Interviewer: The binder covers a surface of bacterial riboflavin synthase made of the amino terminus, a stretch of loop and helices near the carboxyl end.

The target is: MFSGLVAALGEVRALRRRGRGAVVEVRCAFSAEPLAAGESVAVQGVCLTVVAPDGEGFSADLSPETLSRTTLGTLRPGAKVNLERSLRLDSRIGGHIVLGHVDATTSVVAVLPGDGFQAVRFALPGAVAGEVALKGSVALDGVSLTVAALGEGWFDVALIPTTISGTTLGKLGPGDKVNLETDVLAKYVRRALGGQRRDLESLLSGLSDETD

The starting minibinder is: SRRALLDRLVDAAERSPFRRARRLGSLFRRAAEASGADEPSAEELLTVYLILKKNFGDKDPALRRALEEVARQ

Modelled complex:
Amino acid sequence: MFSGLVAALGEVRALRRRGRGAVVEVRCAFSAEPLAAGESVAVQGVCLTVVAPDGEGFSADLSPETLSRTTLGTLRPGAKVNLERSLRLDSRIGGHIVLGHVDATTSVVAVLPGDGFQAVRFALPGAVAGEVALKGSVALDGVSLTVAALGEGWFDVALIPTTISGTTLGKLGPGDKVNLETDVLAKYVRRALGGQRRDLESLLSGLSDETD
Amino acid sequence: SRRALLDRLVDAAERSPFRRARRLGSLFRRAAEASGADEPSAEELLTVYLILKKNFGDKDPALRRALEEVARQ
């Protein structure tokens, strides 16, 4: 479990194929506490288990499914990755609940610079379109973001300056691919409705208390 | 059992003075019924726990008590 608040940028040192799977080696530093073997870390929004931590980083195993369903199979030495350590039961949660189970990859359609914000349009894969709502949450490469606009086959997010500078999202251009995880609340809504598609924005907004 | 723990959280949410908590409780109950499974997975239970804790853990003393009881299990 994660919050979608990226804690560090890591650097890929190696991706080594092992049969149908792989081992990724990541350079990083977490200032507050050393990584432990067996700890879960989100890497570009993918939940991985730390195998061999040291003071300079860690390694983790990538299943064949992870390689085929996420952007992790295309990582090269020198690539930057978003990193987040798993939540504790007593953690304060800033973003939303992110499982680290990527639902799809998607691509950047356009990048529109703005005053202090950067709007980015992504393609919306049909398989997950029923789980993305205007003003709802999504995780992109493990970053919790609000859907600022939504249309047929696309959605927009607005990147604030800290997201631009502190994550891999600030360097995206058209055609770049990202990992997409839809909001787990949207999955519960879809299951409760028997899989029928409805106005997800209306249903999810009805789950909010009115602020005073 | 995990079902009993889920029911404890859902019951407390449905009794909340907060409308959003009541609606979340109803959602989680309907989703559990629609799944047809006798027991939620540990991940499903943890997801419900964290959503309710995030949104109401500091605001609703009765729901906080239910969250604390479930966390001890």

What kind of evidence are we discussing?

Designer: Every structure, and every gain, loss or tie, is computed rather than measured.

Interviewer: Is p.Arg23Lys worth synthesizing for tighter binding?

Designer: Probably not; predicted binding is unchanged. In binder helix 2, arginine only grazes the target's Gly206 and Leu207, and lysine keeps the charge while grazing Leu207. The starting design remains the current lead.

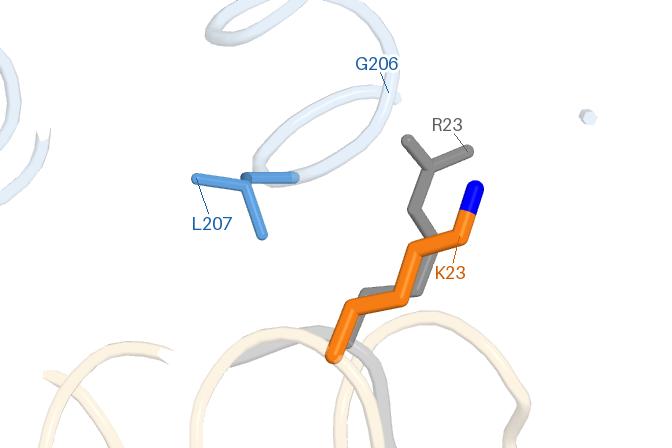
The p.Arg23Lys site, with the old side chain gray, the new one orange, and target Gly206 and Leu207 blue. Dashes in these pictures mark polar contacts in a single prediction; the discussion ignores those that don't recur across predictions.

Interviewer: Does p.Val48Phe weaken or strengthen the grip?

Designer: Neither, in the prediction. Valine in helix 3 skims target Tyr188, whereas phenylalanine rests against it. However, binder Phe28 loses that same tyrosine, so one contact may simply replace another. Valine stays.

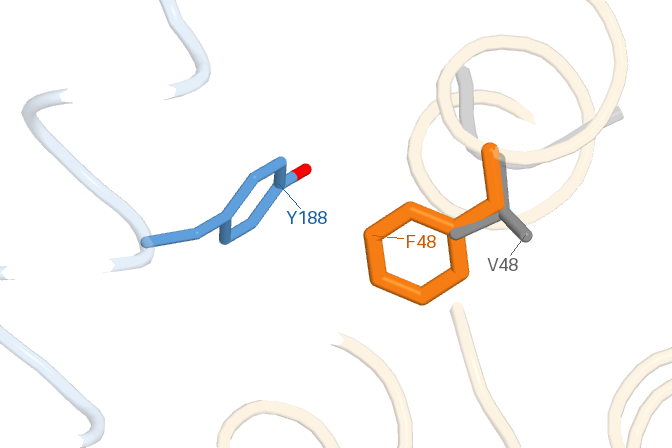
Mutation p.Val48Phe beside target Tyr188.

Interviewer: Is p.Asn55Tyr worse than the current lead?

Designer: No, it is predicted to bind better, and becomes the current lead. Asparagine in helix 3 has no lasting target contact, while tyrosine lies against target Leu207. Binder Arg23 and Leu24 also gain target Leu203, and Arg23 hydrogen-bonds to target Ser202. The ring plausibly covers nonpolar surface that a short amide cannot.

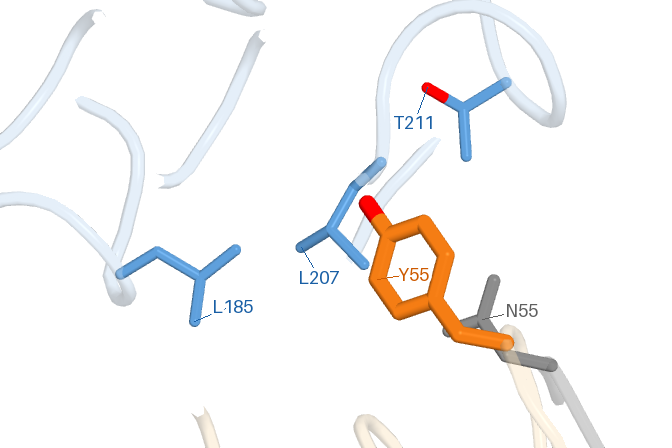
Mutation p.Asn55Tyr with target Leu185, Leu207 and Thr211.

Interviewer: Does binding get worse or better with p.Val48Leu?

Designer: Worse, by the prediction, so it is dropped. Leucine loses valine's light touch on target Tyr188. Binder Leu24, Leu27 and Thr47 lose target Leu207, Leu193 and Tyr188, respectively. Those losses seem to outweigh new contacts from binder Glu44 and Lys53.

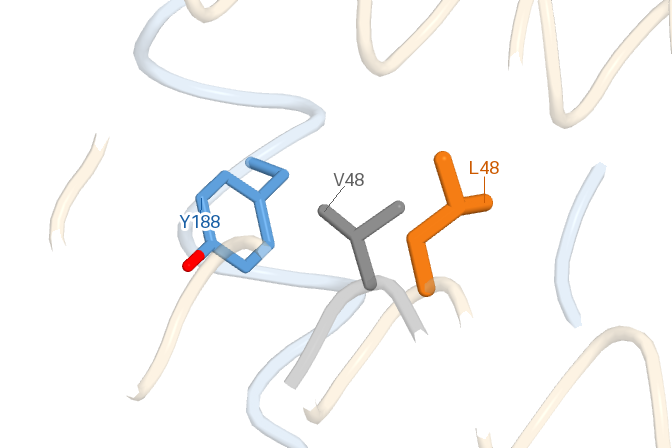
Mutation p.Val48Leu beside target Tyr188.

Interviewer: Would p.Phe18His tighten or loosen the grip?

Designer: Neither is expected. This binder loop position goes from no steady contact to brushing target Asp212, apparently too little to matter. Phenylalanine stays.

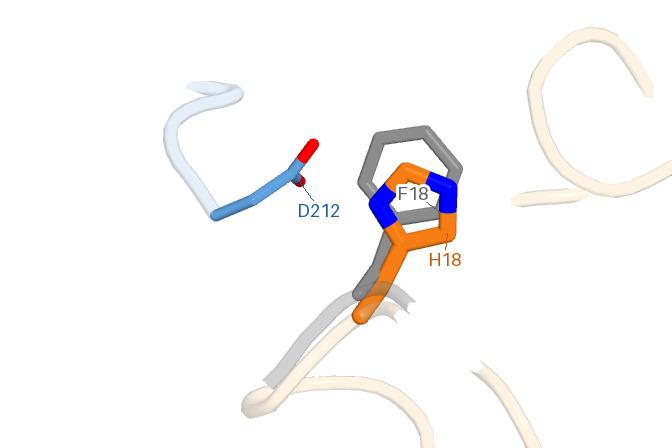
Mutation p.Phe18His with target Asp212.

Interviewer: If I want tighter binding, is p.Leu50Phe worth making?

Designer: Likely yes; predicted binding improves, and the mutation joins the current lead. Leucine in helix 3 already meets target Met1, Ile93 and Ile97. Phenylalanine keeps those and reaches target Leu87, Arg88 and Leu89, suggesting that it fills this largely hydrophobic patch more completely. Binder Ala71 also gains target Leu89, while binder Lys53 trades a hydrogen bond to target Ser91's backbone for contact with Ile93.

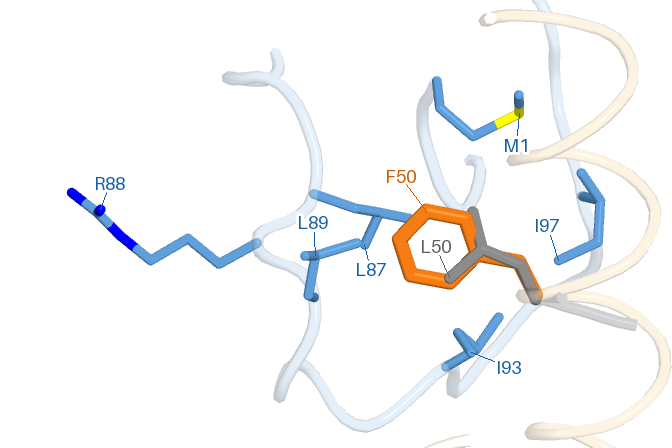
Mutation p.Leu50Phe among target Met1, Leu87, Arg88, Leu89, Ile93 and Ile97.

Interviewer: Does p.Glu43Phe strengthen or weaken the hold?

Designer: It greatly weakens the modelled hold and is discarded. Glutamate in helix 3 hydrogen-bonds to target His101. Phenylalanine sits against target Met1, Leu99 and His101 but cannot make that bond, and binder Lys53 loses target Ile93. Extra nonpolar contact appears a poor substitute for the polar pairing.

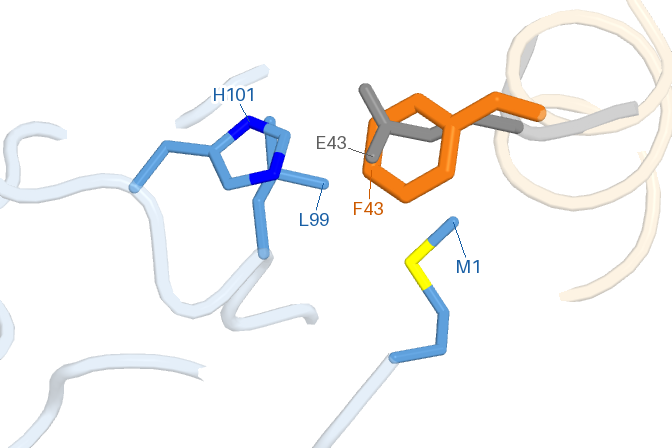
Mutation p.Glu43Phe with target Met1, Leu99 and His101.

Interviewer: Does p.Arg19Asp bind worse than the current lead?

Designer: No, it is computed as equivalent, and is not adopted. Arginine in helix 2 contacts target Asp212 and forms a backbone hydrogen bond with it. Aspartate has no stable partner, so that link to the chain's tip seems dispensable.

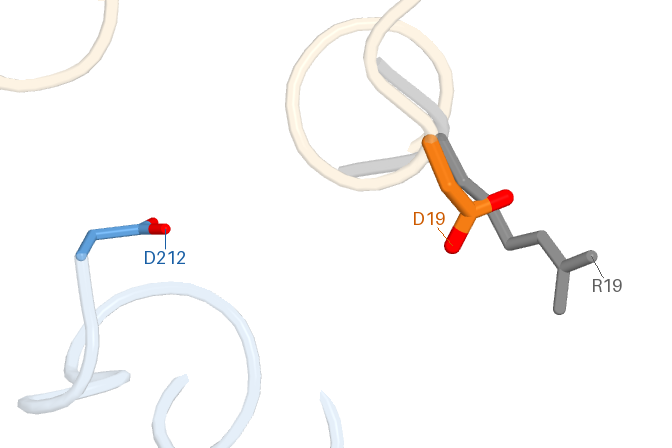
Mutation p.Arg19Asp with target Asp212.

Interviewer: Is binding better or worse with p.Phe28Tyr?

Designer: Far worse in the prediction, so phenylalanine stays. Both rings, in helix 2, lean on target Tyr188, but binder Arg23 loses its bond to target Ser202, and binder Lys53 loses target Ile93. The added hydroxyl may be costly to bury, though the contacts do not explain so large a drop.

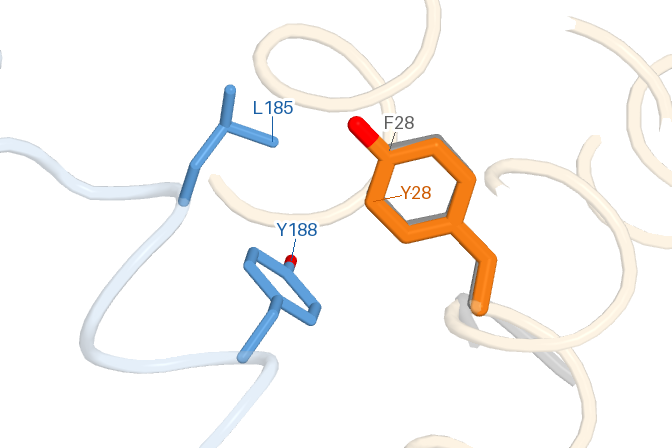
Mutation p.Phe28Tyr beside target Leu185 and Tyr188.

Interviewer: Would p.Phe50Val loosen or tighten the grip?

Designer: It is predicted to loosen it sharply, and is set aside. Valine retains target Met1, Ile93 and Ile97 but gives up Leu87, Arg88 and Leu89. Binder Lys53, Lys54 and Ala71 shed contacts too. Together with leucine's result, this suggests the patch rewards a large side chain that spans it.

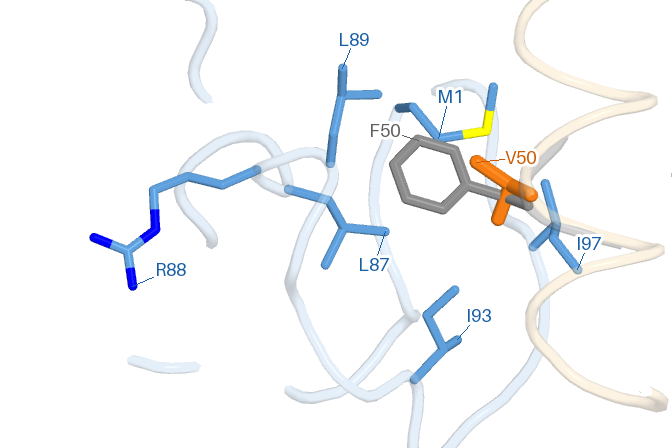
Mutation p.Phe50Val among target Met1, Leu87, Arg88, Leu89, Ile93 and Ile97.

Interviewer: Is p.Phe18His worth synthesizing now that the current lead carries Phe50?

Designer: Probably not; computed binding again looks unchanged. Either ring only skims target Asp212 from the binder's loop. Binder Arg23 gains packing against target Ser202, while binder Lys53 loses target Ile93. The current lead stands.

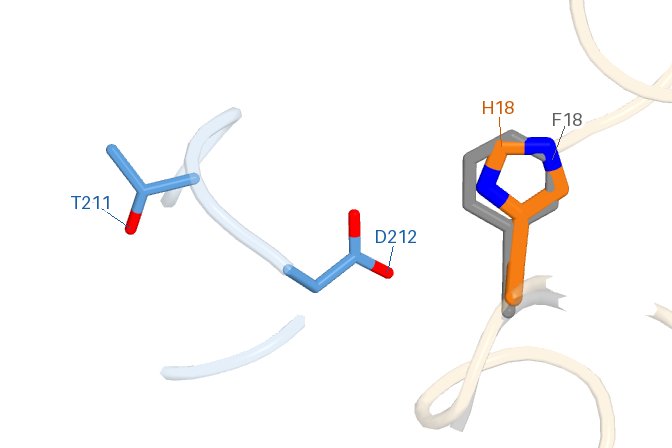
Mutation p.Phe18His with target Thr211 and Asp212.

Interviewer: Does p.Arg30Ala weaken or strengthen binding?

Designer: Neither; the predicted grip is essentially the same, and arginine stays. From helix 2 it contacts target Ala192 and hydrogen-bonds to its backbone, whereas alanine hardly reaches it. That bond may add little because water competes for it.

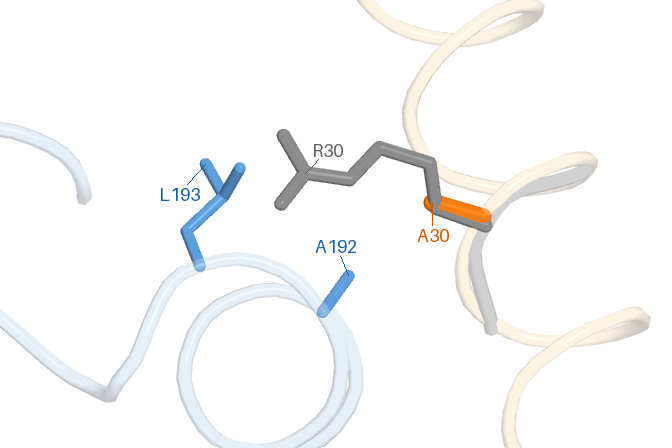
Mutation p.Arg30Ala with target Ala192 and Leu193.

Interviewer: Is the p.Tyr55Ile variant worse than the current lead?

Designer: Yes, predicted binding is worse, so tyrosine is retained. Isoleucine still meets target Leu207, but binder Arg23 and Leu24 lose target Leu203, and binder Lys54 loses target His96. Hydrophobicity alone seems insufficient; the tyrosine may support surrounding contacts as neither isoleucine nor asparagine does.

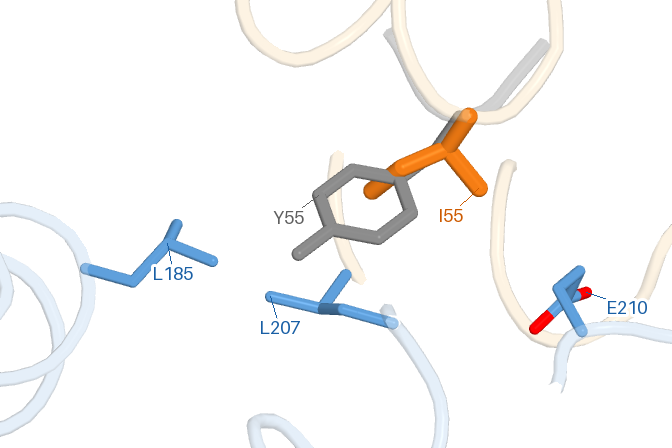
Mutation p.Tyr55Ile with target Leu185, Leu207 and Glu210.

Interviewer: Does binding get worse or better with p.Ile51Pro?

Designer: Much worse, as modelled, and it is rejected. Isoleucine bridges target Ile97 and Leu185, while proline keeps only Ile97. Binder Lys53 and Lys54 also lose target Ile93 and His96. Proline lacks the backbone hydrogen that a helix uses for bonding, so it probably distorts helix 3 as well.

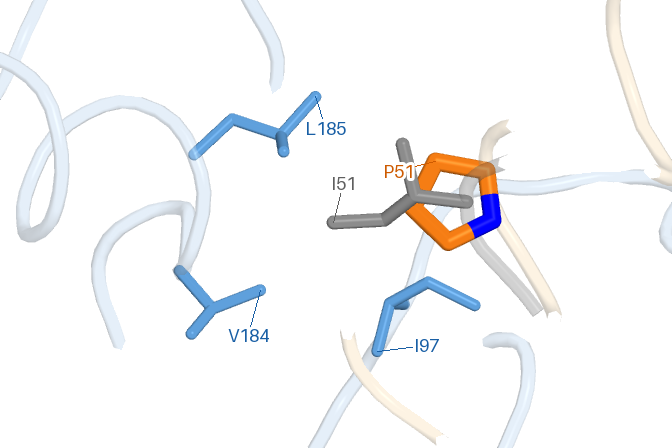
Mutation p.Ile51Pro with target Ile97, Val184 and Leu185.

Interviewer: Would p.Glu43Ala tighten or loosen the hold?

Designer: Loosen it, according to the prediction, so glutamate stays. Alanine gives up both the bond and the packing with target His101, merely brushing target Met1. Alanine and phenylalanine each lose that bond, which points to its value; phenylalanine's bulk may explain its larger penalty.

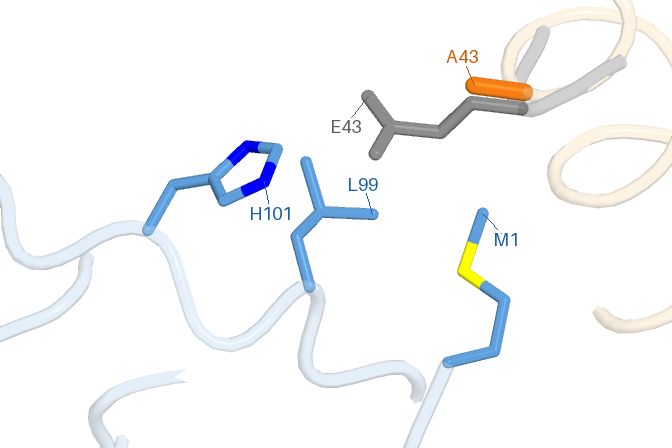
Mutation p.Glu43Ala with target Met1, Leu99 and His101.

Interviewer: Is p.Arg20Ala worth making for tighter binding?

Designer: Likely yes; it is predicted to bind better and becomes the current lead. Arginine in helix 2 meets target Gly206 and Leu207, with a backbone hydrogen bond to Asp212. Alanine meets target Leu207 and Glu210, and its backbone bonds to Glu210 instead. Binder Phe18 and Arg19 also engage that glutamate, although binder Lys54 loses a bond to target Ile93's backbone. The smaller side chain may let the target's tail settle closer.

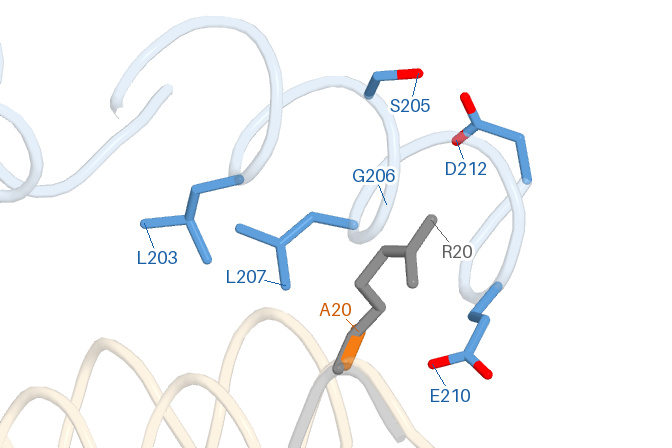
Mutation p.Arg20Ala with target Leu203, Ser205, Gly206, Leu207, Glu210 and Asp212.

Interviewer: Which design comes out best overall?

Designer: The p.Arg20Ala/p.Leu50Phe/p.Asn55Tyr variant, predicted to bind far better than the start, with a confidently modelled interface.

Its sequence is: SRRALLDRLVDAAERSPFRAARRLGSLFRRAAEASGADEPSAEELLTVYFILKKYFGDKDPALRRALEEVARQ

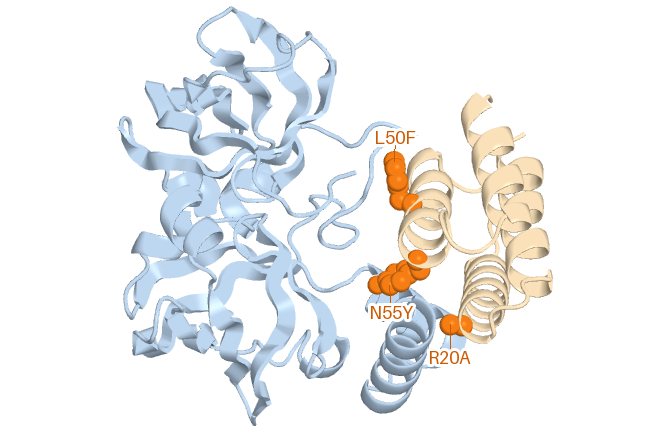
The whole final complex, with the target pale blue, the binder pale orange, and side chains that differ from the start as orange spheres.

Interviewer: What does this target want from a binder?

Designer: The predictions favor a largely hydrophobic face across binder helices 2 and 3, with a polar anchor. In helix 3, that means a broad ring at 50 for target Met1 and the loop from Leu87 to Ile97, isoleucine at 51 between target Ile97 and Leu185, tyrosine at 55 against target Leu207, and glutamate at 43 for target His101. In helix 2, they favor phenylalanine at 28 against target Tyr188 and a small residue at 20 beside target Glu210.

The mutations tried at binder positions 18, 19, 23 and 30 make little difference. The predictions disfavor a hydroxyl on ring 28, nonpolar replacements at 43, leucine at 48, a small side chain at 50, proline at 51 and isoleucine at 55.